Mutating a minibinder against a Flavobacterium MORN repeat variant

The target is a MORN repeat variant from Flavobacterium.

Target sequence: MKHLKIIILLLYSILSNGQENYSELKNQLSEIENYTKFIDSTSKEHKEGIAEGPIIYKNLFRKNGGWDAYYLSDNGNNPLRIKYSQTGFKTVETYKLYYKNSKLIYAEFVEEYLNKKSKTNQTRFYFQNGNLINQTNIETSNLDLNELLREEKRIKEYYYKK

Starting binder sequence: MVEVLEKWILDPKEGAIAYRLKVDNPKYKEISDLVVIAKKLGELYNVNVYVRRKIPNGAYQYERVRWRKLPEEVREKIIEAVKKL

Modelled complex:
């Protein structure tokens, strides 16, 4: 009886710690999502720049595409939100990038297949203090974290020098 | 007339190549001196276009040009140049 009570208390402690970590993560994700909604709802109060250009394939039989981006900035010319789209081979690829204090806090990657009726593949990335804290669609995503961060840097630097 | 004057490797690790183009056409004086940056991303090139302007202190200022605002003959020349990479 004494050993069983001790085992039960140990199991309770382990389960309780797991619940607290899950609840903290859920709160962090919700705070990030609320911030992105706040940025979207207040976007008309900020300047939004536009950049665009071609996507050129070396393959002569591949049709060229295009890219465009919208850069929402605060009054100090720091990023708040970037919406970037480009035409891939068989897809349209879209990034939505949200920033707080000039740091990436949320990224959404959407891959829409042109020849597959309404087929869409979406991946979401959540960051806190520069660290990935959550990612959806890990097993079917065509974009991993390293690729996202390289693309985020490239897309941001098209508009925000240095 | 649209002429490619220079080509250089801007950043070999990032796969970035730059072109300088002269657009010698009185109709398009505002875009007479262009810098085109092509960044290789796998099987494709992502292209940015800038107009270069000399400022009074002798340095150059670069201003992004919207692709859809470029004349067709300028766009075709840029595409041709990038496809030869």
């Amino acid at each position: 009886m004494k050993h069983l009570k001790i085992i039960i208390l140990l199991l309770y402690s382990i389960l309780s710690n797991g619940q607290e970590n899950y609840s903290e993560l859920k709160n962090q994700l919700s705070e990030i999502e609320n911030y992105t909604k706040f940025i979207d709802s207040t976007s008309k109060e900020h300047k939004e720049g536009i950049a665009e250009g071609p996507i050129i394939y070396k393959n002569l039989f591949r049709k060229n595409g295009g890219w465009d981006a919208y850069y929402l900035s605060d009054n100090g010319n720091n990023p708040l939100r970037i919406k970037y789209s480009q035409t891939g081979f068989k897809t349209v690829e879209t990034y939505k990038l949200y920033y707080k204090n000039s740091k990436l806090i949320y990224a959404e990657f959407v891959e829409e297949y042109l020849n597959k009726k309404s087929k869409t593949n979406q991946t979401r990335f959540y960051f806190q203090n520069g660290n990935l804290i959550n990612q959806t669609n890990i097993e079917t995503s065509n974009l991993d974290l390293n690729e996202l961060l390289r693309e985020e840097k490239r897309i941001k630097e098209y508009y925000y020098k240095k | 007339m649209v002429e490619v004057l220079e080509k250089w490797i801007l950043d070999p690790k990032e796969g970035a190549i730059a072109y300088r183009l002269k657009v010698d056409n009185p109709k398009y004086k505002e875009i007479s001196d262009l810098v085109v940056i092509a960044k290789k991303l796998g099987e494709l090139y992502n292209v940015n276009v800038y107009v270069r302007r000399k400022i009074p202190n002798g340095a150059y200022q670069y201003e992004r040009v919207r692709w859809r605002k470029l004349p067709e003959e300028v766009r075709e020349k840029i595409i041709e140049a990038v496809k030869k990479l």

All structures and all gains or losses in binding are computed predictions, untested by experiment.

Trial 1. The binder loop mutation R66->W ranks far worse than the starting design. Arginine lies against target I50 and E52 and forms a salt bridge with the latter, whereas the tryptophan variant cannot be placed reliably on the target. A bulky, neutral ring is probably a poor partner for the glutamate. R66 stays.

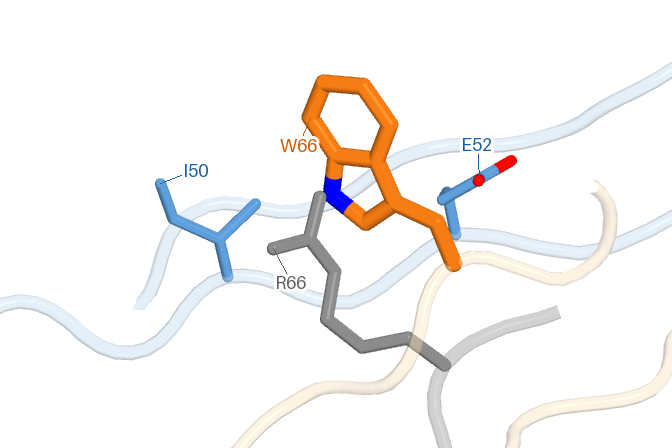
R66->W beside target I50 and E52, with the old side chain in gray, the new one in orange and target residues in blue. Here and below, any dashes link polar atoms that lie close in one sampled model; some don't hold up in repeat predictions, and the text doesn't count them.

Trial 2. With N48->S in binder strand 4, predicted binding is stronger. Asparagine touches target W67 and Y158, while serine touches only Y158. Binder E43 gains a backbone hydrogen bond with target K58 and contact with F89, although binder N46 loses target Y158. The smaller side chain may let the strand settle more favorably. This variant becomes the running best.

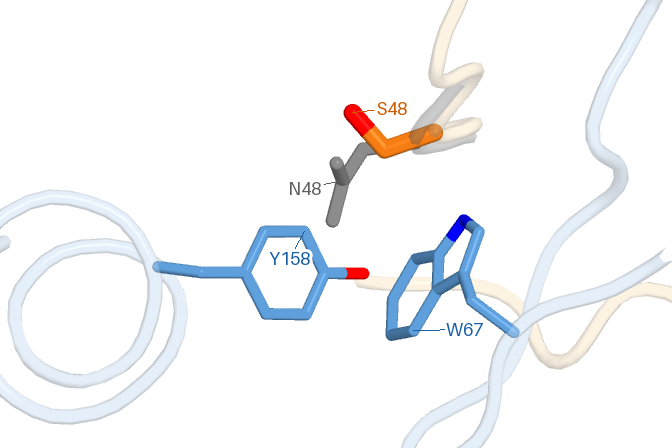
N48->S with target W67 and Y158.

Trial 3. V23->P, in binder strand 2, is predicted to be deleterious and is dropped. Neither residue makes a lasting contact with the target, so the cost may lie in the binder's fold: proline lacks the amide hydrogen used in strand pairing.

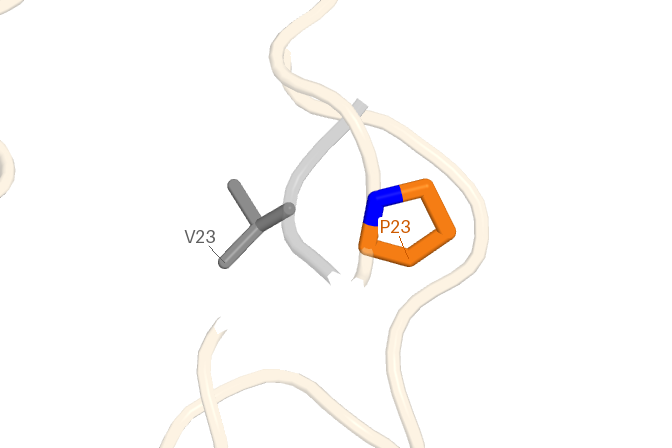
V23->P with the old binder overlaid on the new pose and no target residue close enough to draw.

Trial 4. R68->F, in a binder loop, ranks worse than the running best. Phenylalanine still rests on target E52 and makes a backbone hydrogen bond to it, but the salt bridge disappears, as do binder E43's contacts with target K58 and F89. Again, E52 seems to favor a positive neighbor, and the arginine is kept.

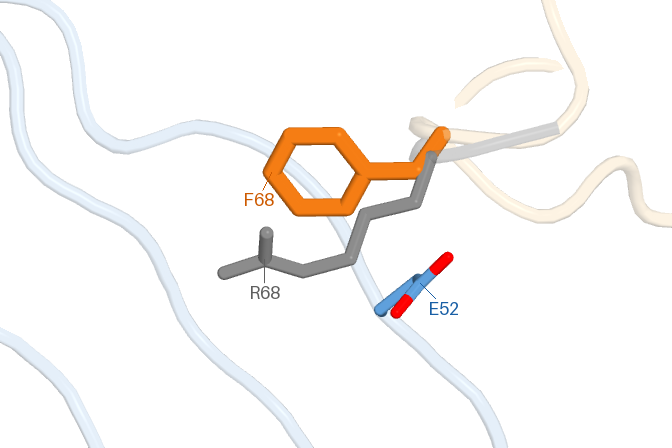
R68->F next to target E52.

Trial 5. Predicted binding is far weaker with I79->L in the binder's helix. Isoleucine reaches target I56 and N64, leucine only I56, and binder K83 loses its hydrogen bonds to the backbone of target Y57 and N59. Moving the side chain's branch point may disturb how the helix sits. I79 is retained.

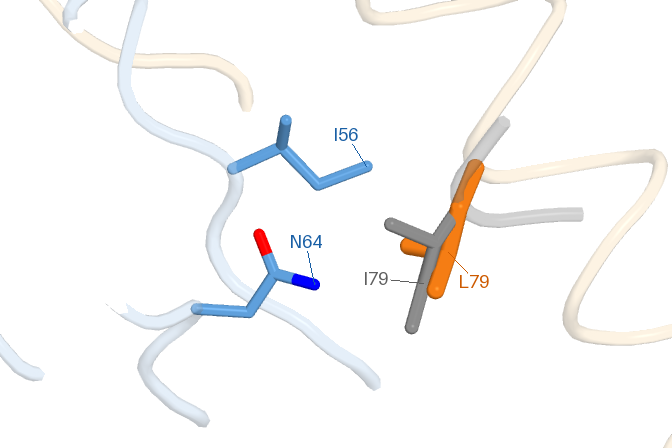
I79->L with target I56 and N64.

Trial 6. L41->N, in binder strand 3, is predicted to be strongly deleterious and is rejected. Leucine only grazes target R154, yet the asparagine variant has no well-defined binding position. So slight a contact does not explain so large an effect.

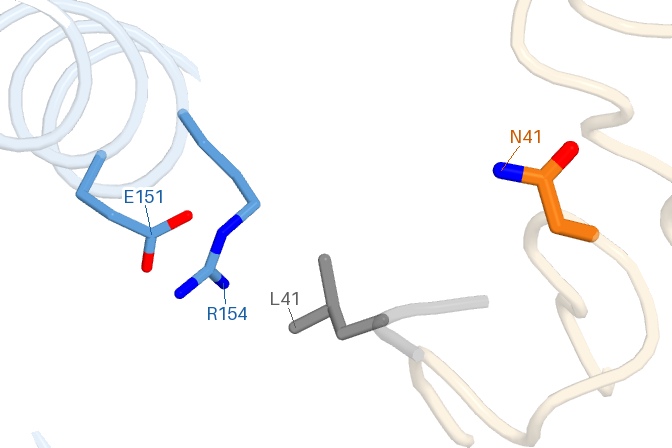
L41->N overlaid on the earlier pose, near target E151 and R154.

Trial 7. Together, V47->R in binder strand 4 and R64->L in strand 5 rank far worse. In the running best, V47 pairs its backbone with target P54 and nestles against P54 and I56, while R64 lies on target Y158 and Y159. The variant yields no dependable complex. A long, charged side chain may fit valine's nonpolar site badly, but the two effects cannot be separated. Neither mutation is kept.

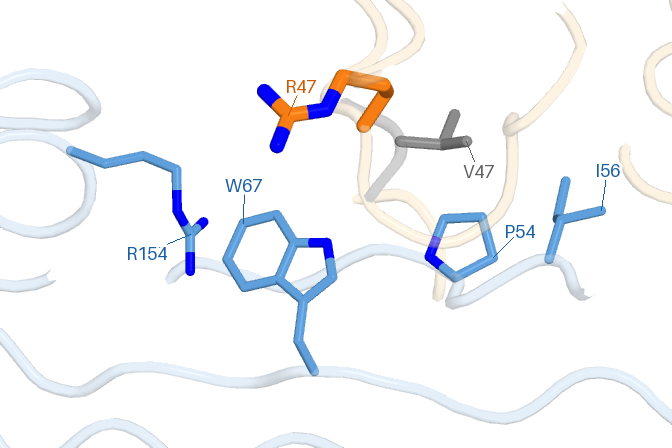
V47->R overlaid on the earlier pose, with target P54, I56, W67 and R154.

Trial 8. N46->L in binder strand 4 makes predicted binding weaker. Asparagine touches target I55 and W67 and hydrogen-bonds to W67 and Y84; leucine merely leans on target W67 and R154. The two side chains are similar in size, so losing the polar amide is the likely cost. N46 remains.

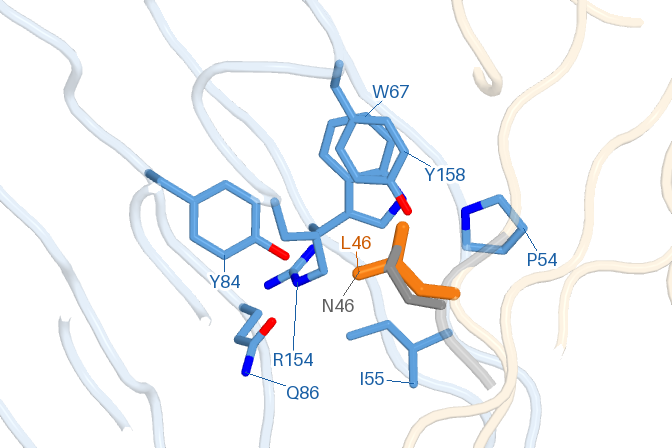
N46->L among target I55, W67, Y84, Q86 and R154.

Trial 9. R64->K, in binder strand 5, is predicted to be neutral. Lysine keeps arginine's contact with target Y158 but not with Y159, suggesting that the guanidinium group adds little here. The running best is unchanged.

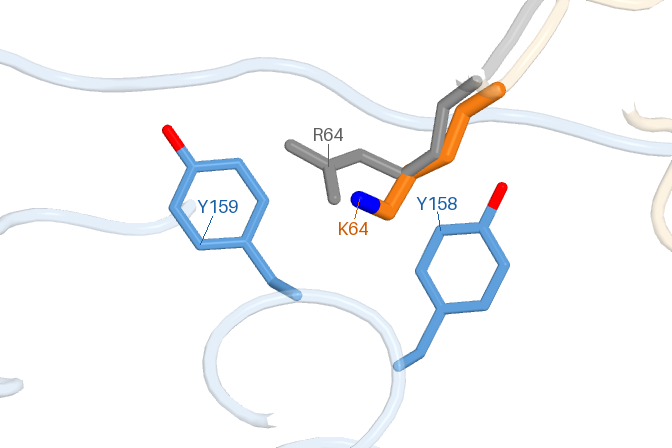
R64->K beside target Y158 and Y159.

Trial 10. The pair K40->Y and L41->F, in binder strand 3, ranks far worse and is discarded. Beforehand, K40 touches the like-charged target K58, and L41 brushes target R154. Although tyrosine should relieve the repulsion, the variant has no reliable placement. The aromatic rings may be hard to accommodate, but neither can be blamed alone.

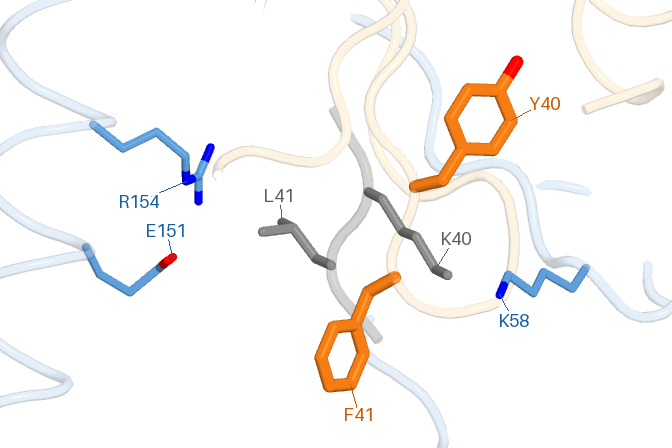
K40->Y and L41->F overlaid on the earlier pose, with target K58, E151 and R154.

Trial 11. When L41->I in binder strand 3 is combined with E43->L in the following loop, predicted binding is much weaker. Position 41 still only skims target R154. Position 43 keeps its contact with target F89 but loses its backbone hydrogen bond with K58. Frayed backbone pairing could account for the result, though either mutation might cause it. Both are dropped.

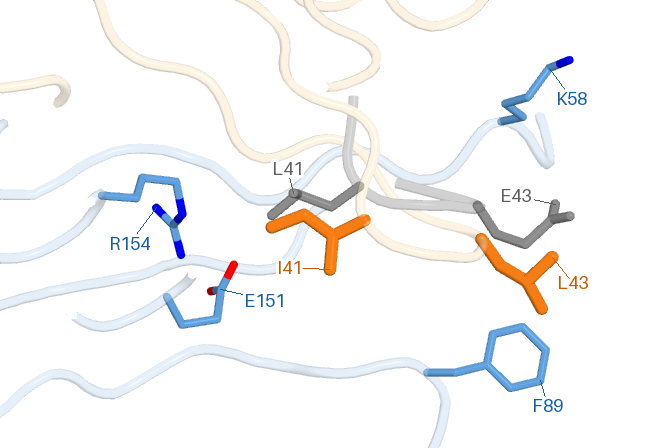
L41->I and E43->L with target K58, F89, E151 and R154.

Trial 12. S48->T in binder strand 4, made with K83->L in the helix, is predicted to be deleterious. Threonine touches target W67 as well as Y158, as the original asparagine did, and binder N46 loses its hydrogen bond to that tryptophan. Leucine preserves lysine's contacts with target I56 and L60 but trades hydrogen bonds to Y57 and N59 for a backbone bond to K58. Crowding at position 48 is plausible, though not isolated here. The running best stands.

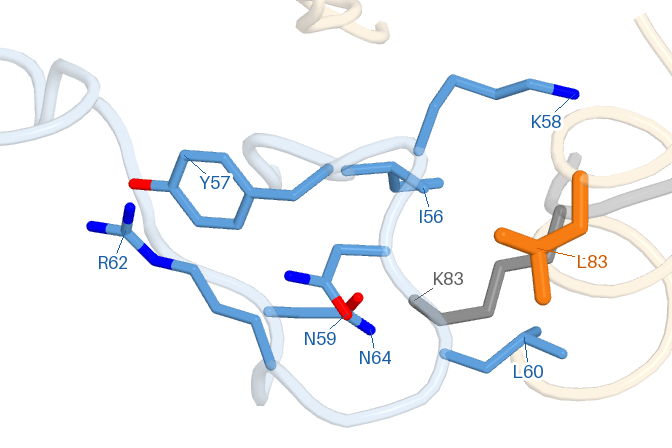
K83->L with target I56, Y57, K58, N59 and L60.

Trial 13. The binder loop mutations W67->I and R68->H rank far worse and are not kept. Binder W67 originally covers target E52, G53 and P54, and R68 forms a salt bridge with E52; afterward, the bound arrangement is uncertain. Loss of the broad ring, the positive charge or both may be responsible.

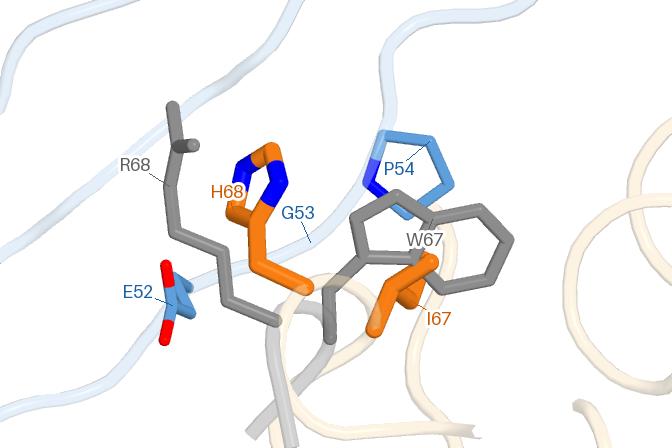
W67->I and R68->H overlaid on the earlier pose, with target E52, G53 and P54.

Trial 14. With S32->P in a binder loop, predicted binding is weaker. Neither residue consistently touches the target, yet binder E43 loses its hold on target K58 and F89. Proline may act indirectly by constraining the loop. Serine stays.

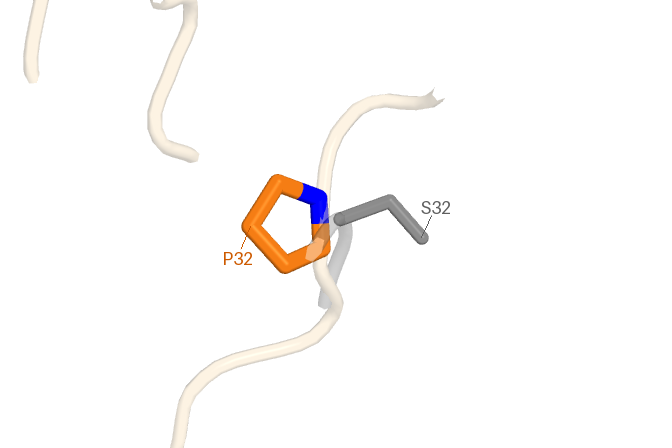
S32->P, with no target residue close enough to draw.

Trial 15. L41->K in binder strand 3 and Y62->K in strand 5 are jointly predicted to be beneficial. Where leucine hardly reaches target R154, K41 forms salt bridges with target E93 and E147. Binder E14 also pairs with target R150, and binder K39 with target E151. Position 62 has no persistent target contact before or after. Charge complementarity is a likely explanation, although K41 is not tested alone. Both mutations join S48 in the running best.

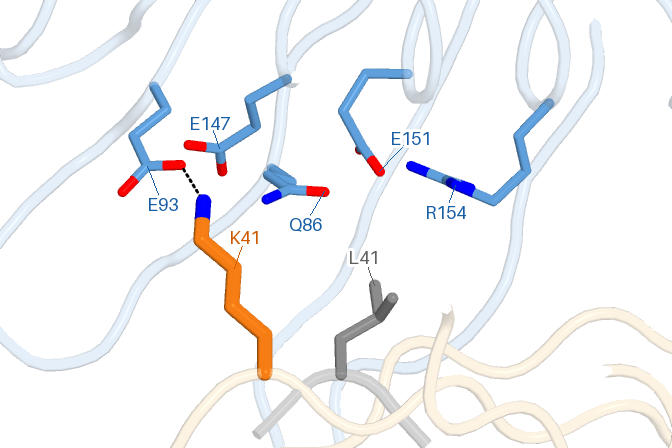
L41->K with target Q86, E93, E147, E151 and R154.

Trial 16. R64->P, in binder strand 5, ranks better and is carried forward. Proline keeps contact with target Y158 and Y159 but gives up a hydrogen bond to the Y159 backbone, and binder K83 loses its bonds to target Y57 and N59. These losses do not explain the gain; perhaps the compact ring suits the tyrosines or steadies the binder's backbone.

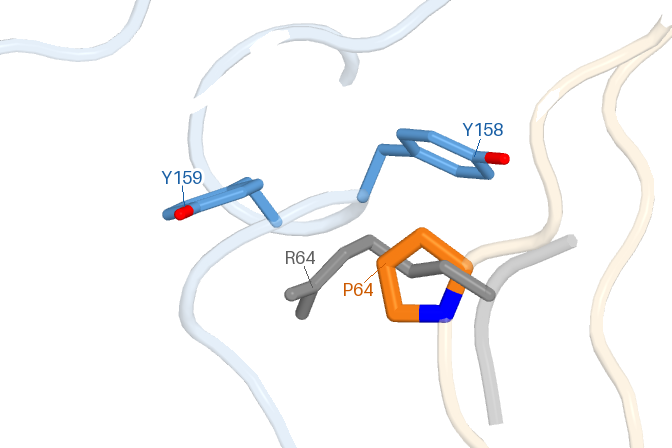
R64->P beside target Y158 and Y159.

The best design overall carries L41->K, N48->S, Y62->K and R64->P. It ranks far better than the start, and its interface is predicted with confidence.

Final binder sequence: MVEVLEKWILDPKEGAIAYRLKVDNPKYKEISDLVVIAKKKGELYNVSVYVRRKIPNGAYQKEPVRWRKLPEEVREKIIEAVKKL

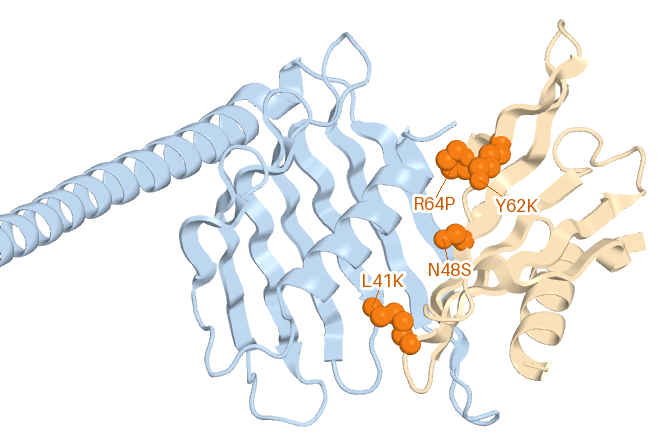
The final complex, with the target in pale blue, the binder in pale orange and side chains that differ from the start as orange spheres.

The predictions favor a binder that pairs its backbone with target K58, I56 and P54 through E43, Y45 and V47. Along that stretch, they favor a hydrogen-bonding amide at binder position 46, a small side chain at 48 and probably a compact nonpolar one at 47. Binder I79, V82 and K83 cover target I56, with isoleucine preferred over leucine at 79.

Around this core, the favored design places arginines at 66 and 68 against target E52, a tryptophan between them over target G53 and P54, and proline at 64 against target Y158 and Y159. Lysine at 41, favored together with lysine at 62, reaches target E93 and E147. The predictions argue against aromatic replacements for the two arginines, leucine at 46, asparagine at 41, and proline at 23 or 32, even though those last two positions make no steady contact with the target.